# Mutating a minibinder against a Bacteroidota aspartyl protease family protein

Target: MNIKLKIQKIPPGGSHIFVKGKIGGKKVTYLIDTGASKSVIDKTYVEKHFSELHVVESKHSTTGLGATYDKSSFITIPNIQIGDFIIPKKEFGLLDLSMINTAYQQAGLDPIIVIIGGDILLKYKGIIDYKNKLIKLYSK

Starting binder: SFEALLREFSDIKTFYDFFIAVAKLAEYLSESEDFKKEAEELYREAKKRGIPEEIIEMLEVAKNSESVEGMKENMQKKFTKILKKRLSQ

The two are predicted to dock like this:
């Protein structure tokens, strides 16, 4: 499926890839990041719109060589649409993007509700077409 | 964690990396028992390690704030300034 994307340049040399979609029928903006292995959702958005859903907490194990320990929280969100592409449910990591999103809105950009990472892009064989400003997703 | 953040700061290559590092820093400090102490320690370590100046600026703002709420507001204002500067280039 072909889905329109918007490229927002953030000099020097950087850009954001934005895509429109819906979560539970509500319009949202996604950021595409091929460098992220796990997709994340804004913690503040979840608290406002999905307060009834169960948040799962886990602690990452450390390596045996001077490793650090990280706490992570996860939530499974139903009814995800990337453009018109439907994902019935997806587990996201939680990250508080409220400060970032306030700054983005003050700069005239849409708030970012979800960061789409490699877990989604790999599963759905994502193709980012910069020439035609499309992301292509495939269920099989 | 403290060391995980310093590694995150050391591996910033793109604006997205900076964005994520700032979000994680704000969350870490907001959840700490003494955000000023943690910010001061992160600031000292970041300077020793040659961490990017934009992160040093965020840490400076955080360590000089009087409350968690003030810290979040001050960090947000600083991040907005950095973002607007980049968008105007």
């Amino acid at each position: 499926m072909n889905i329109k994307l918007k490229i927002q340049k953030i000099p020097p040399g950087g850009s954001h890839i934005f895509v429109k979609g819906k979560i539970g029928g509500k319009k949202v903006t996604y950021l595409i990041d091929t460098g992220a292995s796990k997709s994340v959702i804004d913690k503040t958005y979840v608290e406002k719109h999905f307060s009834e859903l169960h948040v799962v907490e886990s602690k990452h194990s450390t390596t045996g060589l001077g490793a650090t320990y990280d706490k992570s929280s996860f939530i499974t969100i139903p009814n995800i649409q990337i453009g018109d592409f439907i994902i019935p449910k997806k587990e996201f990591g939680l990250l508080d993007l409220s400060m970032i999103n306030t700054a983005y809105q003050q700069a005239g950009l849409d708030p970012i509700i979800v960061i789409i990472g490699g877990d989604i892009l790999l599963k759905y064989k994502g193709i980012i077409d910069y020439k035609n400003k499309l992301i292509k997703l495939y269920s099989k | 964690s403290f060391e995980a953040l310093l590694r995150e700061f050391s591996d910033i290559k793109t604006f997205y990396d900076f964005f994520i590092a700032v979000a994680k820093l704000a969350e870490y400090l907001s959840e700490s028992e003494d955000f000023k102490k943690e910010a001061e320690e992160l600031y000292r370590e970041a300077k020793k390690r040659g961490i990017p100046e934009e992160i040093i600026e965020m840490l400076e703002v955080a360590k000089n704030s009087e409350s968690v709420e003030g810290m979040k507001e001050n960090m947000q204002k600083k991040f907005t300034k950095i973002l607007k500067k980049r968008l105007s280039q």

All structures here are computed, as is every verdict on whether a mutation strengthens, weakens or preserves binding.

## M75I and R86I

If you tried M75I and R86I in the binder, what would you anticipate for binding?

A large predicted decline, so neither is kept. In the binder's fifth helix, position 75 still grazes target M99 and position 86 still packs against target I10. Elsewhere, binder Y16 loses its hydrogen bond to target D33, and F15 leaves target I10. Either mutation could be responsible.

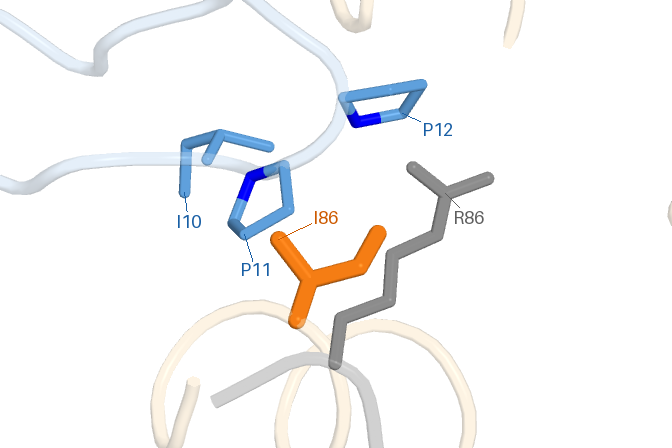
R86I beside target I10, P11 and P12, with the old side chain gray, the new one orange and target residues blue. These views use one predicted model apiece and draw its polar contacts as dashes; the text goes by what most predictions agree on, which may be fewer bonds.

## Y16M and M75L

What are Y16M and M75L likely to do to binding?

Likely nothing, and the starting design stays. In the second helix, M16 gives up tyrosine's hydrogen bond to target D33 and its contact with I115, but packs against target H16, L31 and D33. L75 still only brushes target M99. The tyrosine's hydrogen bond appears dispensable.

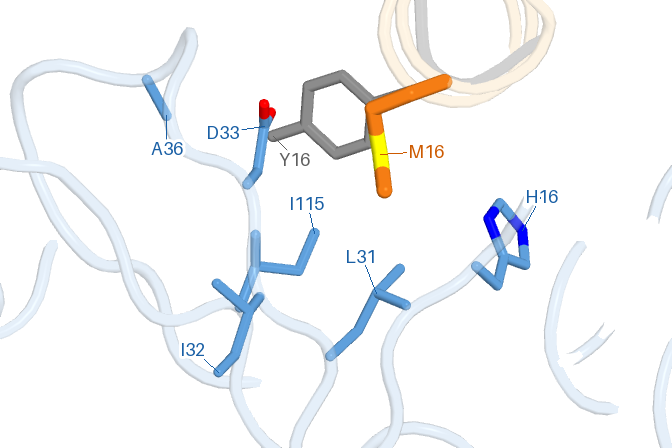
Y16M near target H16, L31, D33 and I115.

## F79Y and L83M

How does the F79Y/L83M variant bind compared with the best design so far?

Far more weakly, by prediction, and it is discarded. In the fifth helix, F79 and L83 ordinarily cover target I100, A103, Y104 and A107, a largely nonpolar helical face. The variant cannot be placed reliably on the target, so there are no new contacts to interpret.

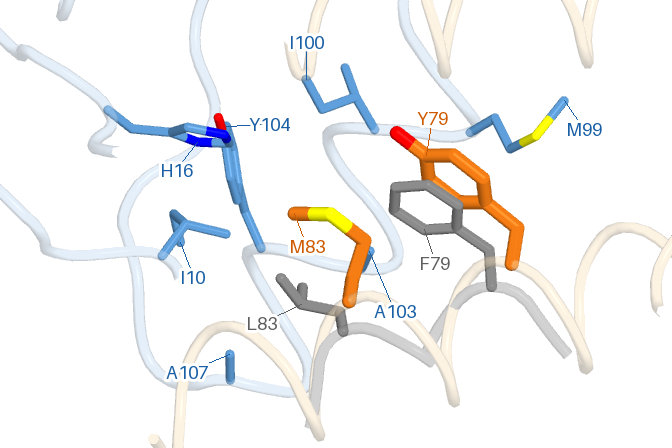
F79Y and L83M with target I100, A103, Y104 and A107.

## F79Y and Q89Y

Would F79Y with Q89Y make this a weaker binder?

Yes, much weaker in the model, so both are dropped. Y79 keeps target I100 and A103 but loses Y104, while the binder's terminal residue 89 loses its faint contact with target P11 and P12. Tyrosine's hydroxyl may suit the nonpolar patch poorly, though neither F79Y variant isolates it.

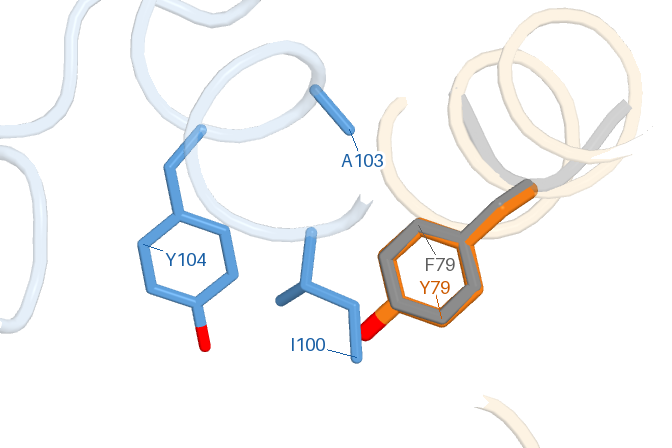
F79Y against target I100, A103 and Y104.

## L87V

What would you anticipate from L87V alone?

A steep predicted decline, and leucine stays. Late in the fifth helix, L87 lightly touches target Q8, K9, I10, A107 and L109. The shorter valine no longer reaches I10 or A107. Such faint contacts hardly explain the size of the drop, though valine is also a poorer helix former.

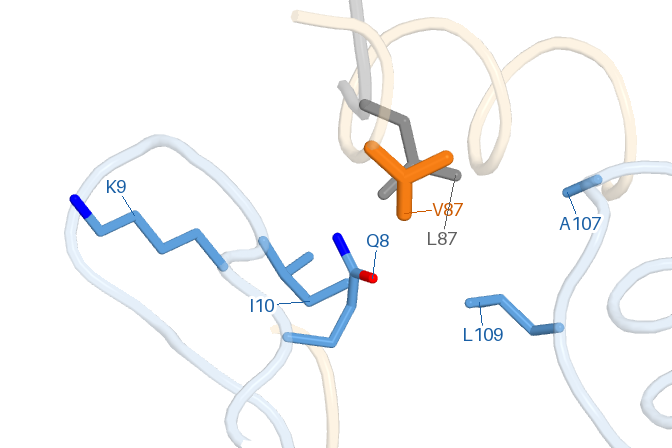
L87V among target Q8, K9, I10, A107 and L109.

## L87N

What is L87N likely to do to binding?

Likely diminish it greatly, so it is set aside. The polar asparagine merely grazes target I10, and binder F19 loses target L97. Leucine's nonpolar bulk may matter more than its light contacts suggest.

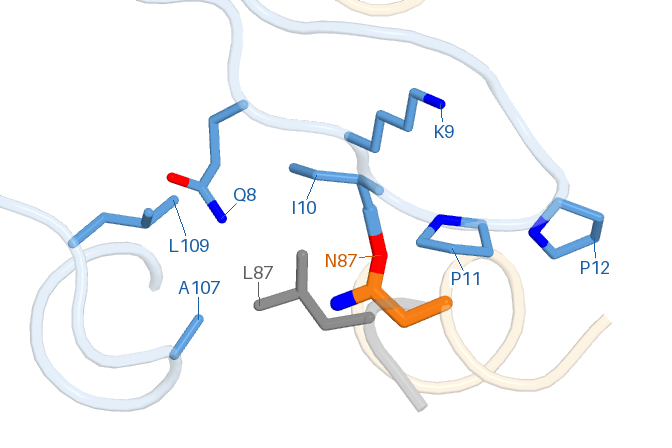
L87N near target Q8, K9, I10, A107 and L109.

## E3V and E27Q

How does the E3V/E27Q variant compare with the best design so far?

It is predicted to bind about as well, and is not adopted. Position 3, in the first helix, has no stable target contact either way. In the second helix, Q27 loses glutamate's salt bridge to target K43, keeps the hydrogen bond to target D96's backbone, and packs against L95 and D96. The charge seems replaceable.

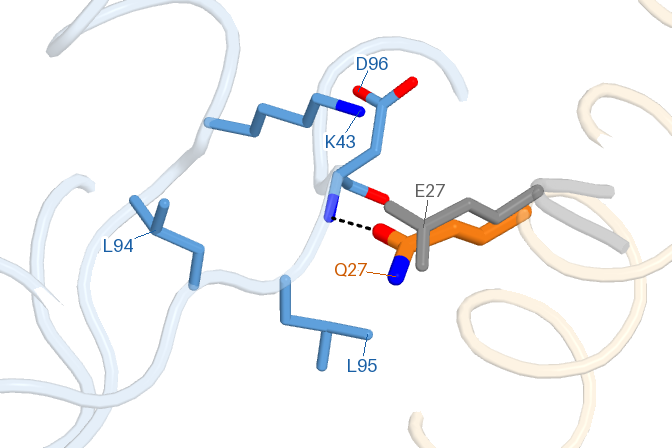
E27Q beside target K43, L95 and D96.

## L83I

Does L83I weaken the binder?

Yes, the model has it much weaker, and L83 remains. Leucine spans target A103, Y104 and A107, whereas isoleucine reaches only A103. Binder E27 also loses its hydrogen bond to target D96. The two side chains are isomers, so shape probably matters here beyond hydrophobicity.

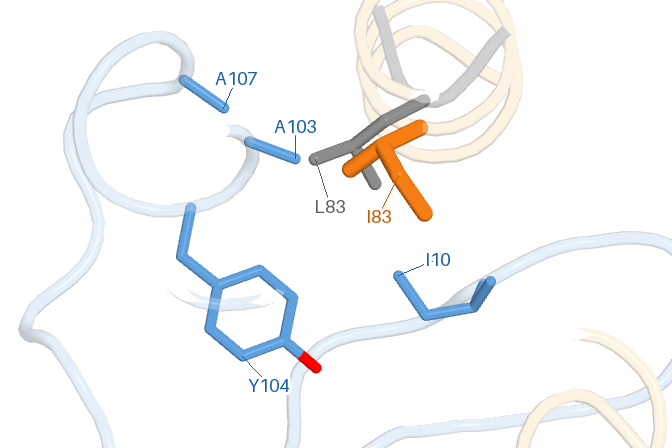
L83I against target A103, Y104 and A107.

## L87R

If you tried L87R, what outcome would you expect?

A large computed decline, and it is not kept. Arginine hydrogen-bonds to target A107's backbone and packs against L109, but leaves Q8, K9 and I10. With valine and asparagine also faring badly, this position seems to want leucine's particular nonpolar shape.

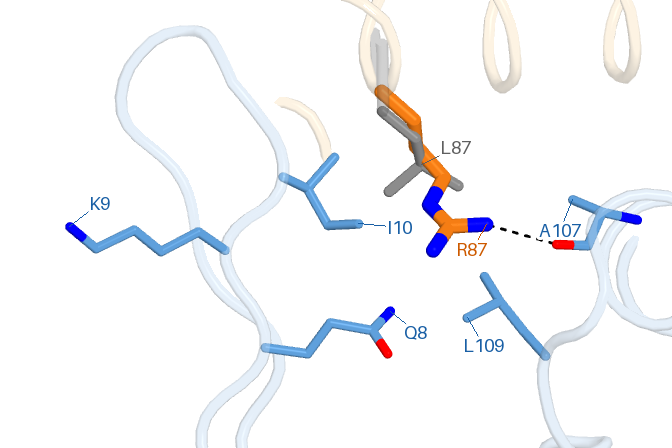
L87R among target Q8, K9, I10, A107 and L109.

## E31D and L83M

What are E31D and L83M likely to do to binding?

Likely reduce it sharply, so both are discarded. The shorter D31, in the second helix, loses the salt bridge to target K43. M83 holds target A103 and Y104 but loses A107, and binder F19 slips off target Y104, I112 and I115. The losses at 83 echo L83I, but E31D may share the blame.

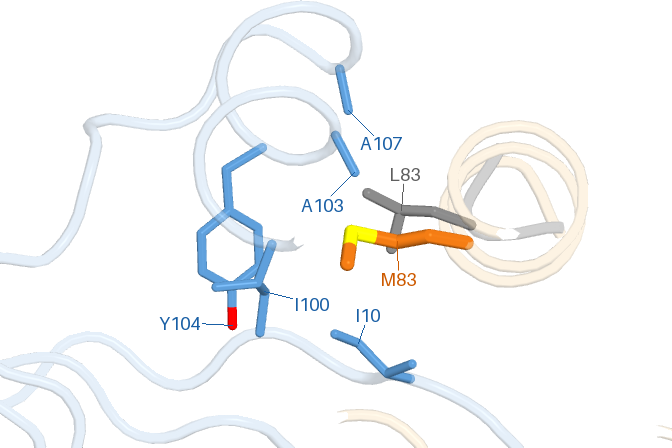
L83M near target A103, Y104 and A107.

## Q89I

How does the Q89I variant bind relative to the best design so far?

About equally, by prediction, so the starting design still stands. The terminal residue trades its glancing contact with target P11 and P12 for packing against A107. A contact from a presumably mobile chain end may be worth little.

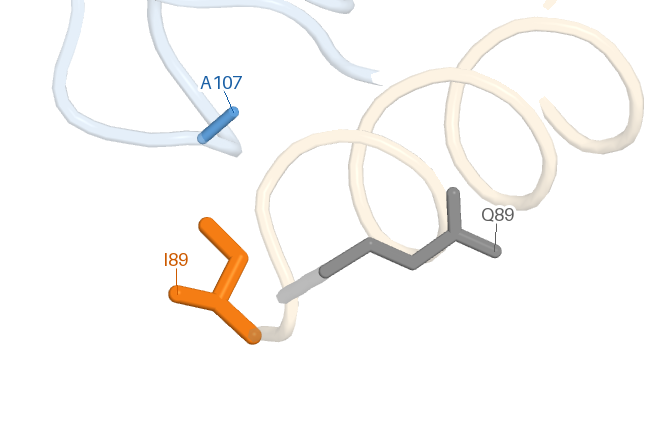
Q89I beside target A107, with the old binder laid onto the new pose.

## Y16N

Would Y16N make this a weaker binder?

No, it is predicted to be stronger, and becomes the best design so far. Tyrosine packed against target L31, D33 and I115 and hydrogen-bonded to D33. Asparagine still touches D33 but hydrogen-bonds to target H16. Binder F19 shifts toward target H16 and L31, and binder I20 picks up I115. Methionine reached H16 without a predicted gain, so asparagine's smaller size or new hydrogen bond may be the difference.

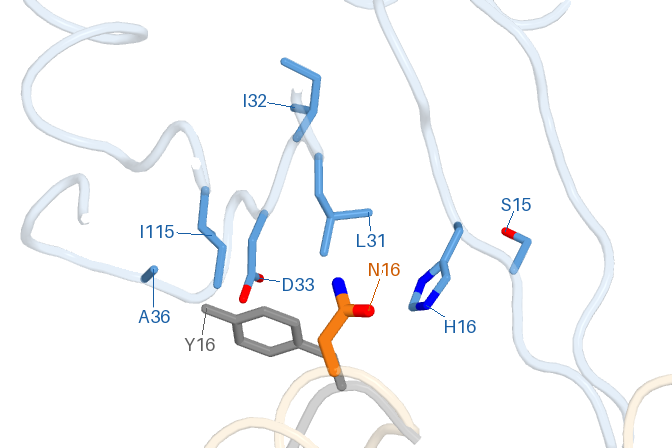
Y16N among target H16, L31, D33 and I115.

## E8M and F19M

If you added E8M and F19M to the Y16N design, what would you anticipate?

A predicted improvement, and both are carried forward. Position 8, in the first helix, has no lasting target contact before or after. In the second helix, M19 keeps target L31 and I100, gives up H16, I112 and I115, and gains Y104. Binder K24 now meets target L95. Flexible methionine may fit this hydrophobic site better than a rigid ring, but E8M could contribute indirectly.

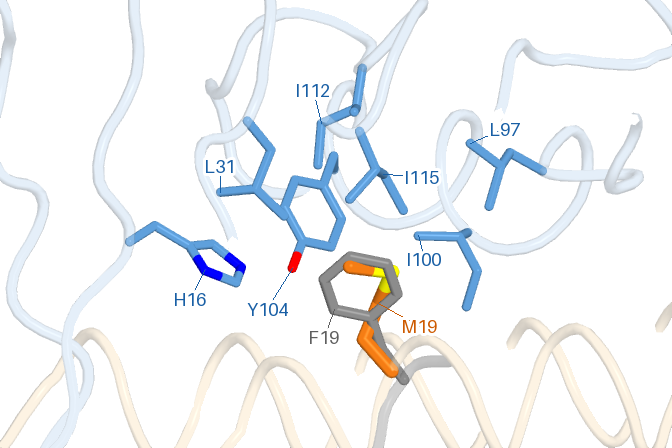
F19M among target H16, L31, I100, Y104, I112 and I115.

## I20T and A23L

What are I20T and A23L likely to do to binding?

Likely diminish it greatly, and neither is retained. In the second helix, the smaller, polar T20 loses target I115, while L23 adds target I100 to alanine's contact with L95. Binder V22 loses I100, and E27 loses its hydrogen bond to target D96. Lost packing at 20, crowding at 23, or both could be the cause.

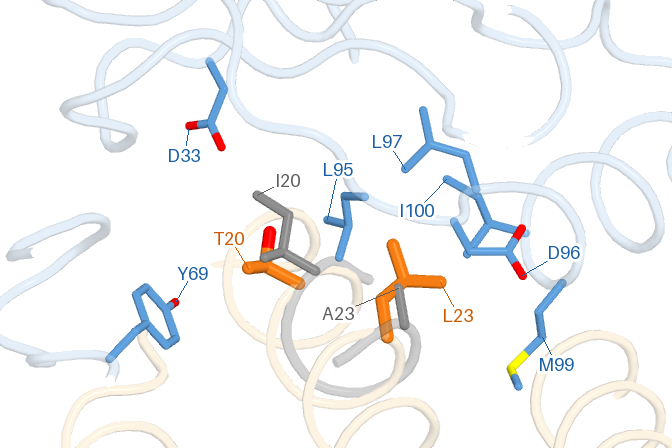
A23L and I20T near target L95, D96, L97 and I100.

## A23M and A26M

How does the A23M/A26M variant compare with the best design so far?

It is modelled as binding far more weakly, and is dropped. M23 extends from target L95 to L97 and I100, and M26 stays on target M99. Again binder V22 loses target I100 and E27 its hydrogen bond, and I20 leaves target I115. Larger side chains may wedge the second helix away, though neither mutation is tested alone.

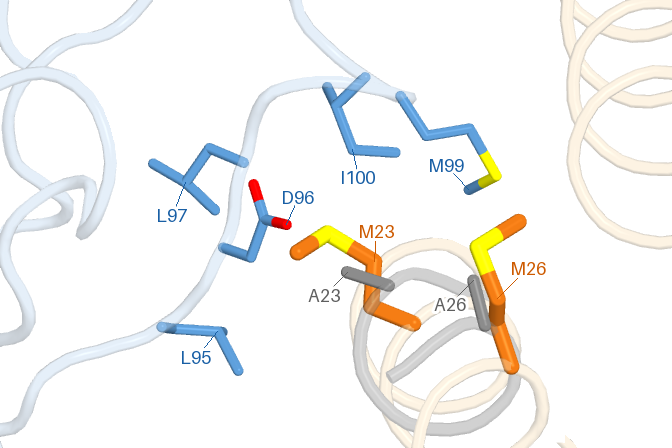
A23M and A26M against target L95, L97, M99 and I100.

## K24H

Does K24H weaken the binder?

No, predicted binding is about equivalent, and K24 stays. Both side chains pack against target L95 from the second helix, suggesting that this contact does not need lysine's charge.

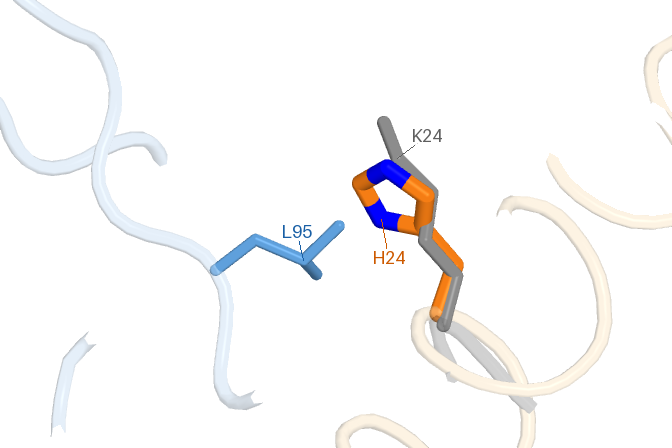
K24H beside target L95.

## What this target wants

The best design overall carries E8M, Y16N and F19M. It is predicted to bind far better than the start, with a confidently modelled interface.

Final binder: SFEALLRMFSDIKTFNDFMIAVAKLAEYLSESEDFKKEAEELYREAKKRGIPEEIIEMLEVAKNSESVEGMKENMQKKFTKILKKRLSQ

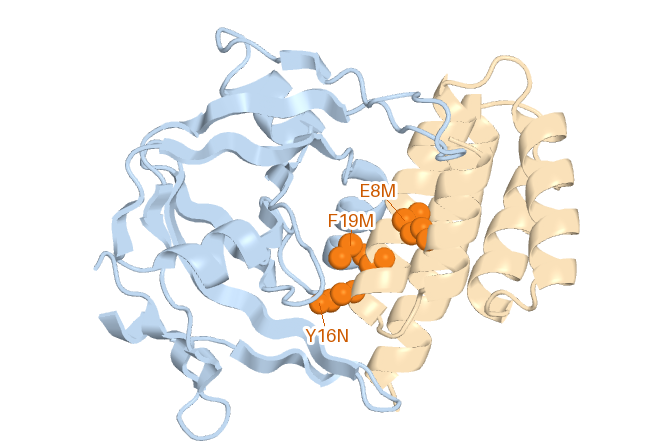
The final complex, with the target pale blue, the binder pale orange and side chains that differ from the start as orange spheres.

The predictions favor a mostly nonpolar interface carried by the binder's second and fifth helices. In the second, they favor a small polar asparagine at 16 to hydrogen-bond with target H16. They also favor methionine at 19, tested only alongside E8M, against target L31, I100 and Y104. Isoleucine at 20 covers target I115, while alanines at 23 and 26 sit against L95 and M99. Position 27 hydrogen-bonds to target D96's backbone with either glutamate or glutamine.

In the fifth helix, they favor F79 and L83 on the target face formed by I100, A103, Y104 and A107, with leucine at 87. Binder Q76 and T80 add hydrogen bonds to target Q106.

The clearest things to avoid are isoleucine at 83 and valine, asparagine or arginine at 87. Tyrosine at 79, methionine at 83, threonine at 20 and bulk at 23 or 26 are also suspect, though seen only in paired mutations. Added contacts alone do not ensure better predicted binding.